User: The target is an XRE family transcriptional regulator from Hyphomicrobiales: MSITGAQCRAARALVEWTREKLASNSGVDAVIIEEFERRITLPDQESCDTLQTALEKAGAVFIAENGGGIGVRLKLNRSEVRRIGVLENEGGIVGTDAVP

The starting minibinder is: GPELEELVRFLEERLPNVERVRIESPDRGSIDRVVRSDEALAKVARTAREAKRRFPGYEITVLVDDDGENLNVRVTARRAQ

The two are predicted to dock like this:
């Protein structure tokens, strides 16, 4: 299941990334991201999956059950973030108790 | 508990126009707010991160639900084990 443009926008804002930062971390062009978020164009599934992976590494968690809508939450639990960050996340959010 | 109430007050002071505040138990509370911009949502995230630093014994979650017109935000704090 691919994330929506609304979820992409929400997740990106929650991790405090610009579209340019998401582009550099995902390899997806910033114009493609903007058109996706503005609901102008639906990128191919590979691009959506790549964006989702980059945002998840930055701490976003995508939720499909939120009142019939689609939601995003920000992962802020120190012990959970530390375990995940040690295994997967470098360069952005540090996996111990560091916060930007 | 009194630490939870302090955490919720910290959020309220920094996130104006809170729609609802709930203290659901001594260990769990939440606030609800509607936002309309990326900048406002980013401010919620920064405030939640600062709250995590100030109250490290709490699990803090920011949930965003897009209902097609508004971004409905809930910040939940729950005491970690």
């Amino acid at each position: 299941m691919s994330i929506t443009g609304a979820q992409c926008r929400a997740a990106r804002a929650l991790v405090e990334w610009t579209r340019e930062k998401l582009a550099s971390n995902s390899g997806v062009d910033a114009v493609i991201i903007e058109e996706f978020e503005r609901r102008i164009t639906l990128p191919d599934q590979e691009s959506c999956d790549t964006l989702q992976t980059a945002l998840e590494k930055a701490g976003a968690v995508f939720i499909a059950e939120n009142g019939g809508g689609i939601g995003v939450r920000l992962k802020l639990n120190r012990s959970e973030v530390r375990r995940i960050g040690v295994l997967e996340n470098e360069g952005g959010i540090v996996g111990t108790d560091a916060v930007p | 508990g009194p630490e939870l109430e302090e955490l919720v007050r910290f959020l309220e002071e920094r996130l104006p126009n809170v729609e609802r505040v709930r203290i659901e138990s001594p260990d769990r509370g939440s606030i609800d707010r509607v936002v309309r911009s990326d900048e406002a949502l980013a401010k919620v995230a920064r405030t939640a991160r600062e709250a995590k630093r100030r109250f490290p014994g709490y699990e803090i979650t920011v949930l965003v639900d897009d209902d097609g017109e508004n971004l409905n935000v809930r910040v939940t704090a729950r005491r970690a084990q």

Where do they meet?

Model: All structures and outcomes here are computed, not measured. On the binder's second helix, Leu41 lies against target Ala10, Ala13 and Leu14, and Ala45 against that same leucine. Binder Asp38 forms salt bridges with target Arg9 and Arg12, as binder Arg46 and Arg49 do with target Glu16. The binder's third strand pairs with the backbone of target Val72 and Leu74.

User: Call the best design so far the template. Label the mutant with leucine in place of Pro56 and proline in place of Glu59 as gain, loss or neutral.

Model: A predicted loss. Binder loop position 56 has no stable contact either way. Pro59 removes a negative charge near target Glu80, but proline suits strands poorly, which may outweigh that relief. The binder also shifts.

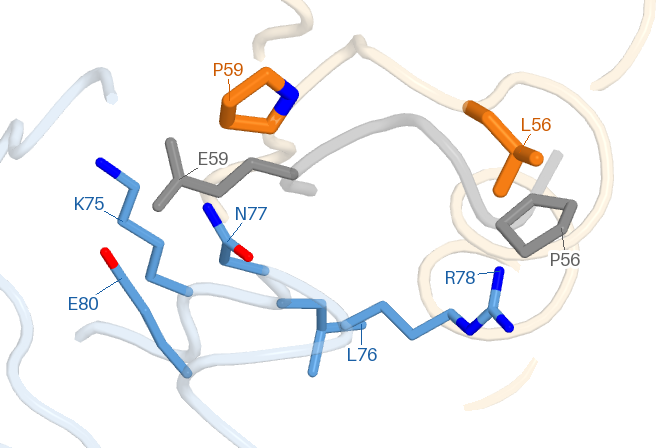
Leucine in place of Pro56 and proline in place of Glu59, with old side chains gray, new ones orange, and target residues including Leu76 and Glu80 blue. Dashes in these pictures mark polar contacts in a single prediction; the text counts only contacts that most of the models share.

User: Do leucine in place of Val64 and alanine in place of Asp66 disrupt association?

Model: Yes, predicted association suffers, and the binder cannot be placed reliably. Val64 touches target Ala10 and Leu14, while Asp66 pairs with target Arg39. Leucine may crowd the strand, though neither replacement is tested alone.

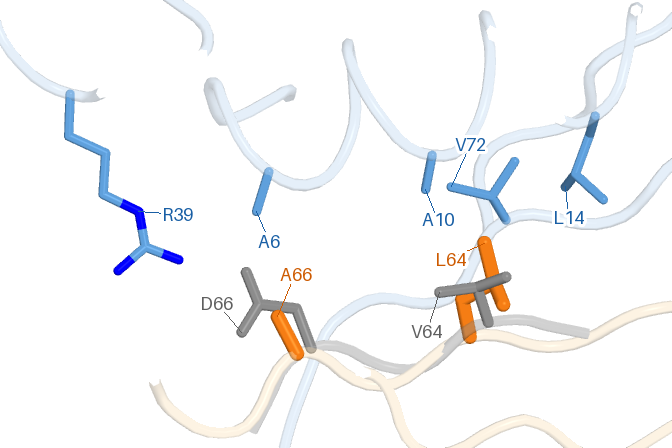
Leucine in place of Val64 and alanine in place of Asp66, with target Ala10, Leu14 and Arg39.

User: How's binding affected by threonine in place of Asp38?

Model: Hardly at all, by prediction. The binder shifts, and Thr38 trades the salt bridges for packing against target Arg9 and Ala13, apparently an even exchange.

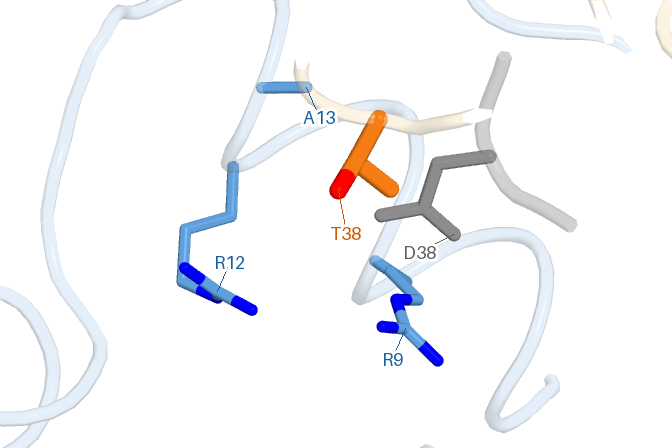
Threonine in place of Asp38, with target Arg9, Arg12 and Ala13.

User: Give me a call on arginine in place of Leu41 and valine in place of Leu71: keep, cut or indifferent?

Model: Cut; predicted binding is far worse, with no dependable placement. Binder Leu71, on the fourth strand, only grazes target Arg9, whereas Leu41 covers a nonpolar patch. Burying a charge there is the likelier problem.

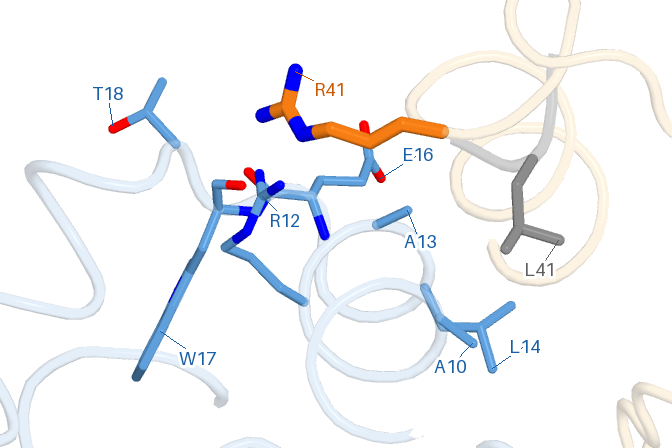
Arginine in place of Leu41, overlaid on the template's pose, with target Ala10, Ala13 and Leu14.

User: Does the mutant with leucine in place of Ile60 outperform the template?

Model: No, predicted performance is on par. As the binder shifts, this strand residue exchanges packing against target Leu76 for a backbone hydrogen bond to target Asn77.

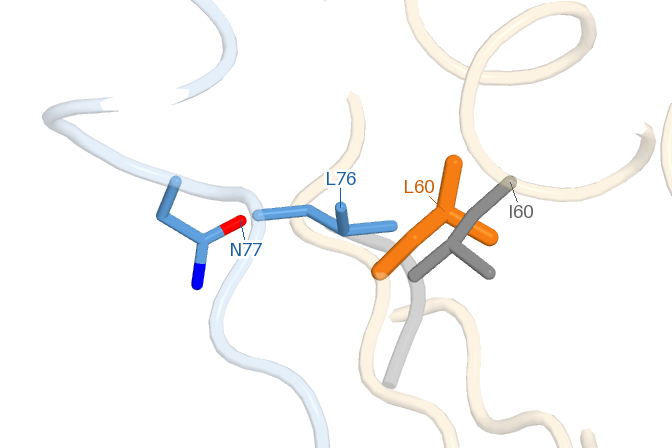
Leucine in place of Ile60, with target Leu76 and Asn77.

User: True or false: leucine in place of both Glu59 and Asp65 changes binding very little.

Model: True, as modelled. Leu59 meets target Ile84, while position 65 still only skims the target. In the shifted pose, binder Asp66 gains a backbone bond with target Ile70, but binder Val62 leaves target Leu14, perhaps cancelling the benefit.

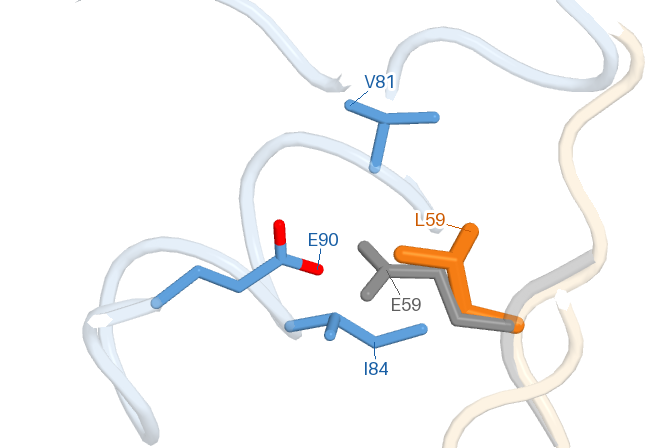
Leucine in place of Glu59, with the template overlaid on the new pose beside target Val81, Ile84 and Glu90.

User: Label glutamate in place of Asp38 plus methionine in place of Asp65: gain, loss or neutral?

Model: A predicted gain, and this becomes the template. Glu38 retains both salt bridges, and Met65 rests on target Gly69 and Gly71, along a stretch aspartate scarcely reaches. The binder shifts, adding backbone bonds from its Ile60 and Asp66 to target Leu76 and Ile70. Longer strand pairing may explain the gain, but neither replacement can claim it alone.

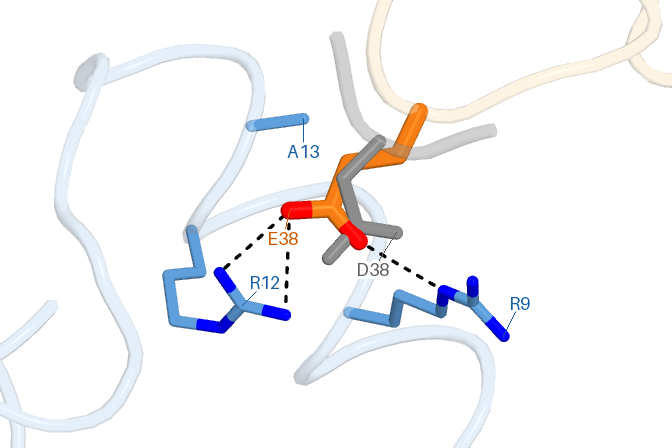
Glutamate in place of Asp38, with target Arg9, Arg12 and Ala13.

User: Do aspartate in place of Leu63 and alanine in place of Val64 disrupt association?

Model: No, predicted association improves greatly, and both join the template. Leu63 makes only glancing contact, whereas Asp63 forms a salt bridge with target Arg73. Ala64 gives up touching target Leu14 but keeps its backbone bond to target Val72. The charge pair may help, and a smaller side chain may let the strand settle.

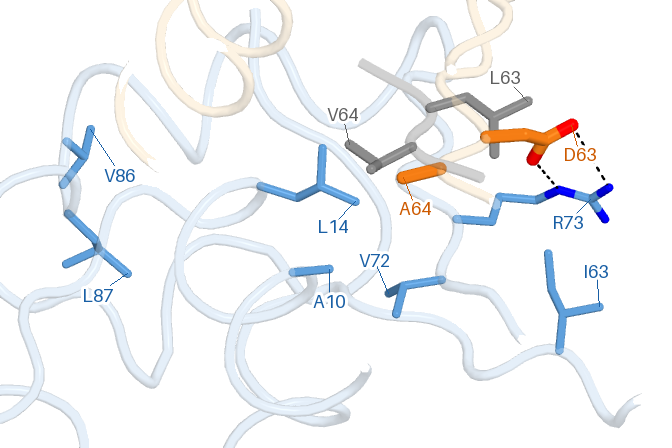
Aspartate in place of Leu63 and alanine in place of Val64, with target Leu14, Val72 and Arg73.

User: How's binding affected by tyrosine in place of Glu38 and methionine in place of Leu41?

Model: Negatively, in the prediction. Tyr38 lies against target Arg9, Ala10 and Ala13 without the salt bridges, and Met41 keeps leucine's partners. Binder Met65 loses target Ile63 and Gly71, so the altered helix may unsettle the strand.

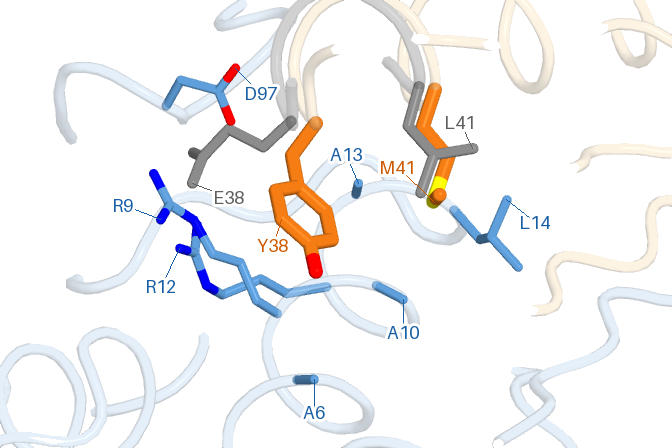
Tyrosine in place of Glu38 and methionine in place of Leu41, with target Arg9, Ala13 and Leu14.

User: Keep, cut or indifferent on glutamine in place of Ala42?

Model: Indifferent; predicted binding is flat. This helix position goes from brushing target Ala13 to packing against it, while binder Lys52 loses target Arg78.

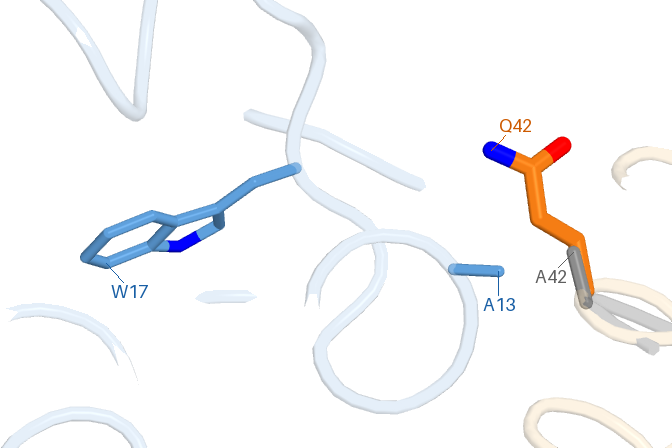
Glutamine in place of Ala42, with target Ala13 and Trp17.

User: Is it correct that glutamine in place of Glu38 plus glycine in place of Ala45 outperforms the template?

Model: No, it is predicted to underperform badly. Gln38 hydrogen-bonds to target Arg9 but forms no salt bridges, and Gly45 nearly loses target Leu14. Since threonine at 38 is tolerated in the starting design, glycine's lost packing and helix-loosening tendency are plausible causes, though unproven.

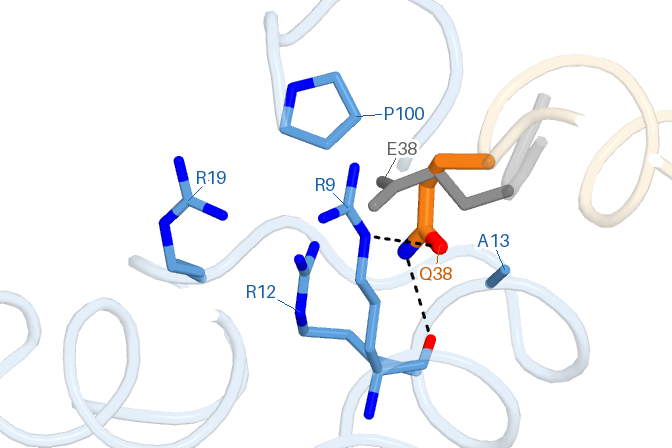
Glutamine in place of Glu38, with target Arg9, Arg12 and Ala13.

User: True or false: isoleucine in place of Asp66 changes binding very little.

Model: False; predicted binding improves, making this the template. Ile66 keeps the backbone bond to target Ile70 and adds packing against target Ala6, Gln7 and Ile70. That nonpolar coverage seems to outweigh the loss of binder Glu38's bridge to target Arg9.

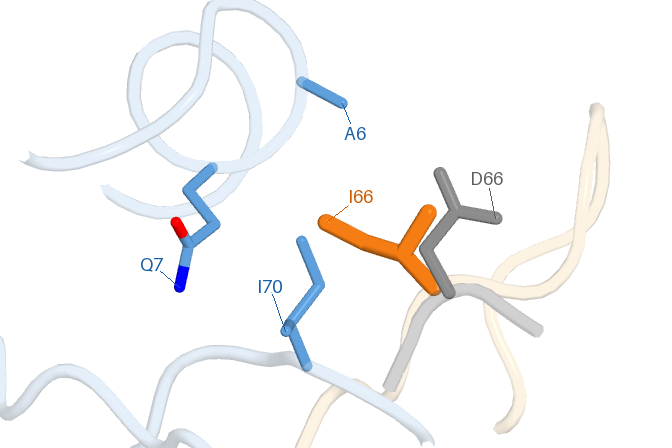
Isoleucine in place of Asp66, with target Ala6, Gln7 and Ile70.

User: Gain, loss or neutral for methionine in place of Lys52 and tyrosine in place of Ile66?

Model: A computed loss. On the helix, Met52 keeps target Leu76 and trades target Asn77 for Arg78 and Val81. Tyr66 loses target Ala6 and Gln7, suggesting its hydroxyl-bearing ring fits poorly, although either replacement could be responsible.

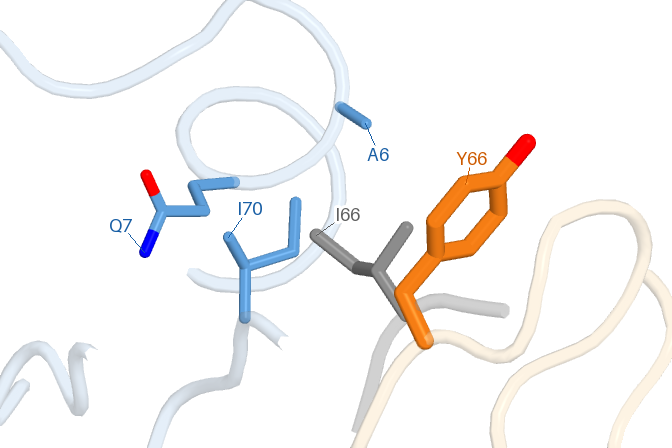
Tyrosine in place of Ile66, with target Ala6, Gln7 and Ile70.

User: Do glutamate in place of Ile60 and isoleucine in place of Leu71 disrupt association?

Model: No, modelled association is about the same. Glu60 touches target Leu76 and preserves the backbone bond to it, which needs no particular side chain. Binder position 71 loses only a faint contact with target Ala10.

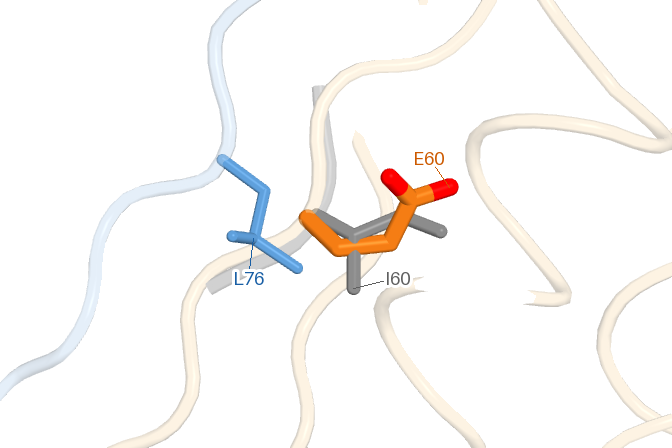
Glutamate in place of Ile60, with target Leu76.

User: How's binding affected by valine in place of Glu39 and asparagine in place of Ala42?

Model: Little change is predicted. Binder position 39 has no lasting contact either way. Asn42 adds a hydrogen bond to target Ala13's backbone, perhaps merely replacing one with water.

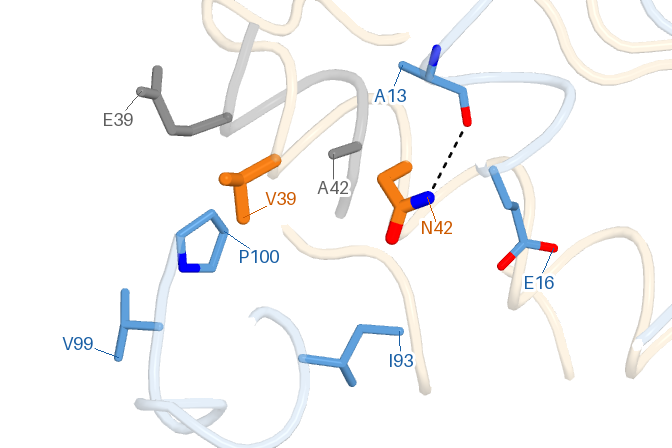
Valine in place of Glu39 and asparagine in place of Ala42, with target Ala13 and Glu16.

User: What's your call on phenylalanine in place of Ile66 and aspartate in place of Glu69?

Model: Indifferent; expected binding is level. Phe66 keeps isoleucine's partners and adds target Gly71. The shorter Asp69, in a binder loop, loses a salt bridge to target Arg39, while binder Glu38 regains its bridge to target Arg9. These effects may offset one another.

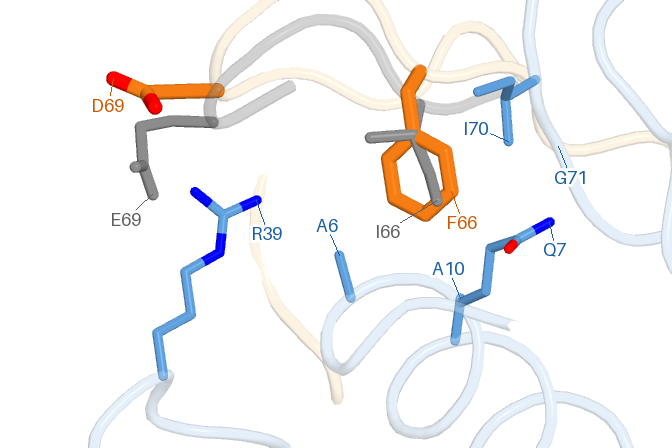
Phenylalanine in place of Ile66 and aspartate in place of Glu69, with target Ala6, Gln7, Arg39 and Ile70.

User: Is it correct that alanine in place of both Arg53 and Val62 beats the template?

Model: No, they are predicted to bind similarly. Helix position 53 makes no consistent contact before or after. Ala62 loses target Leu14 but stays paired with target Leu74's backbone, which may matter more.

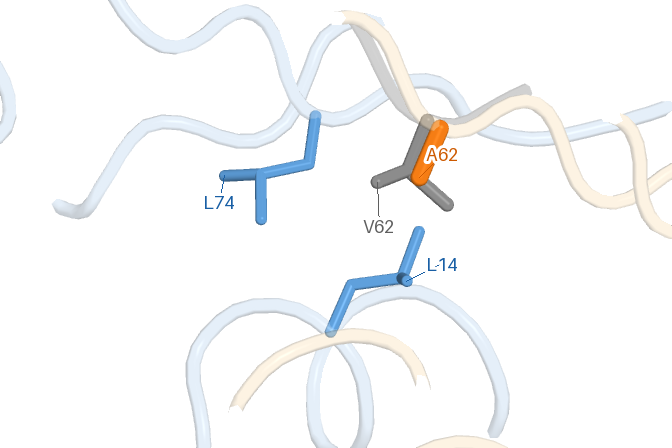
Alanine in place of Val62, with target Leu14 and Leu74.

User: Which design ranks best overall?

Model: The one carrying Glu38, Asp63, Ala64, Met65 and Ile66, with a confidently modelled interface and far better predicted binding than the start: GPELEELVRFLEERLPNVERVRIESPDRGSIDRVVRSEEALAKVARTAREAKRRFPGYEITVDAMIDGENLNVRVTARRAQ

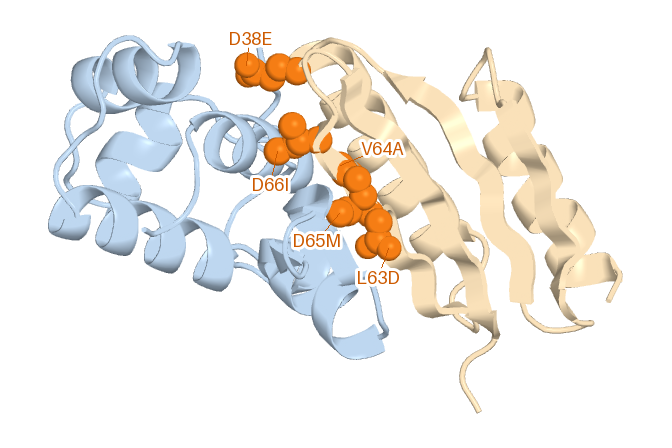
The whole final complex, with the target pale blue, the binder pale orange, and side chains that differ from the start as orange spheres.

User: What does this target want from a binder?

Model: The predictions favor a helix covering the nonpolar patch around target Leu14, using leucine at binder position 41 and alanine at 45, with arginines at 46 and 49 facing target Glu16. An acidic residue at 38 complements target Arg12, though it appears dispensable in the starting design.

Alongside, they favor a strand whose positions 60, 62, 64 and 66 pair with the target's backbone. Side chains at 60 and 62 tolerate some variation. The preferred combination has aspartate at 63 for target Arg73, small alanine at 64, methionine at 65 over the target's glycines, and a nonpolar residue such as isoleucine at 66, the only gain traced to a single replacement.

They argue most strongly against arginine at 41 and glycine at 45, and also against proline at 59, leucine at 64 and tyrosine at 38 or 66, though each warning comes from a mutant with two replacements.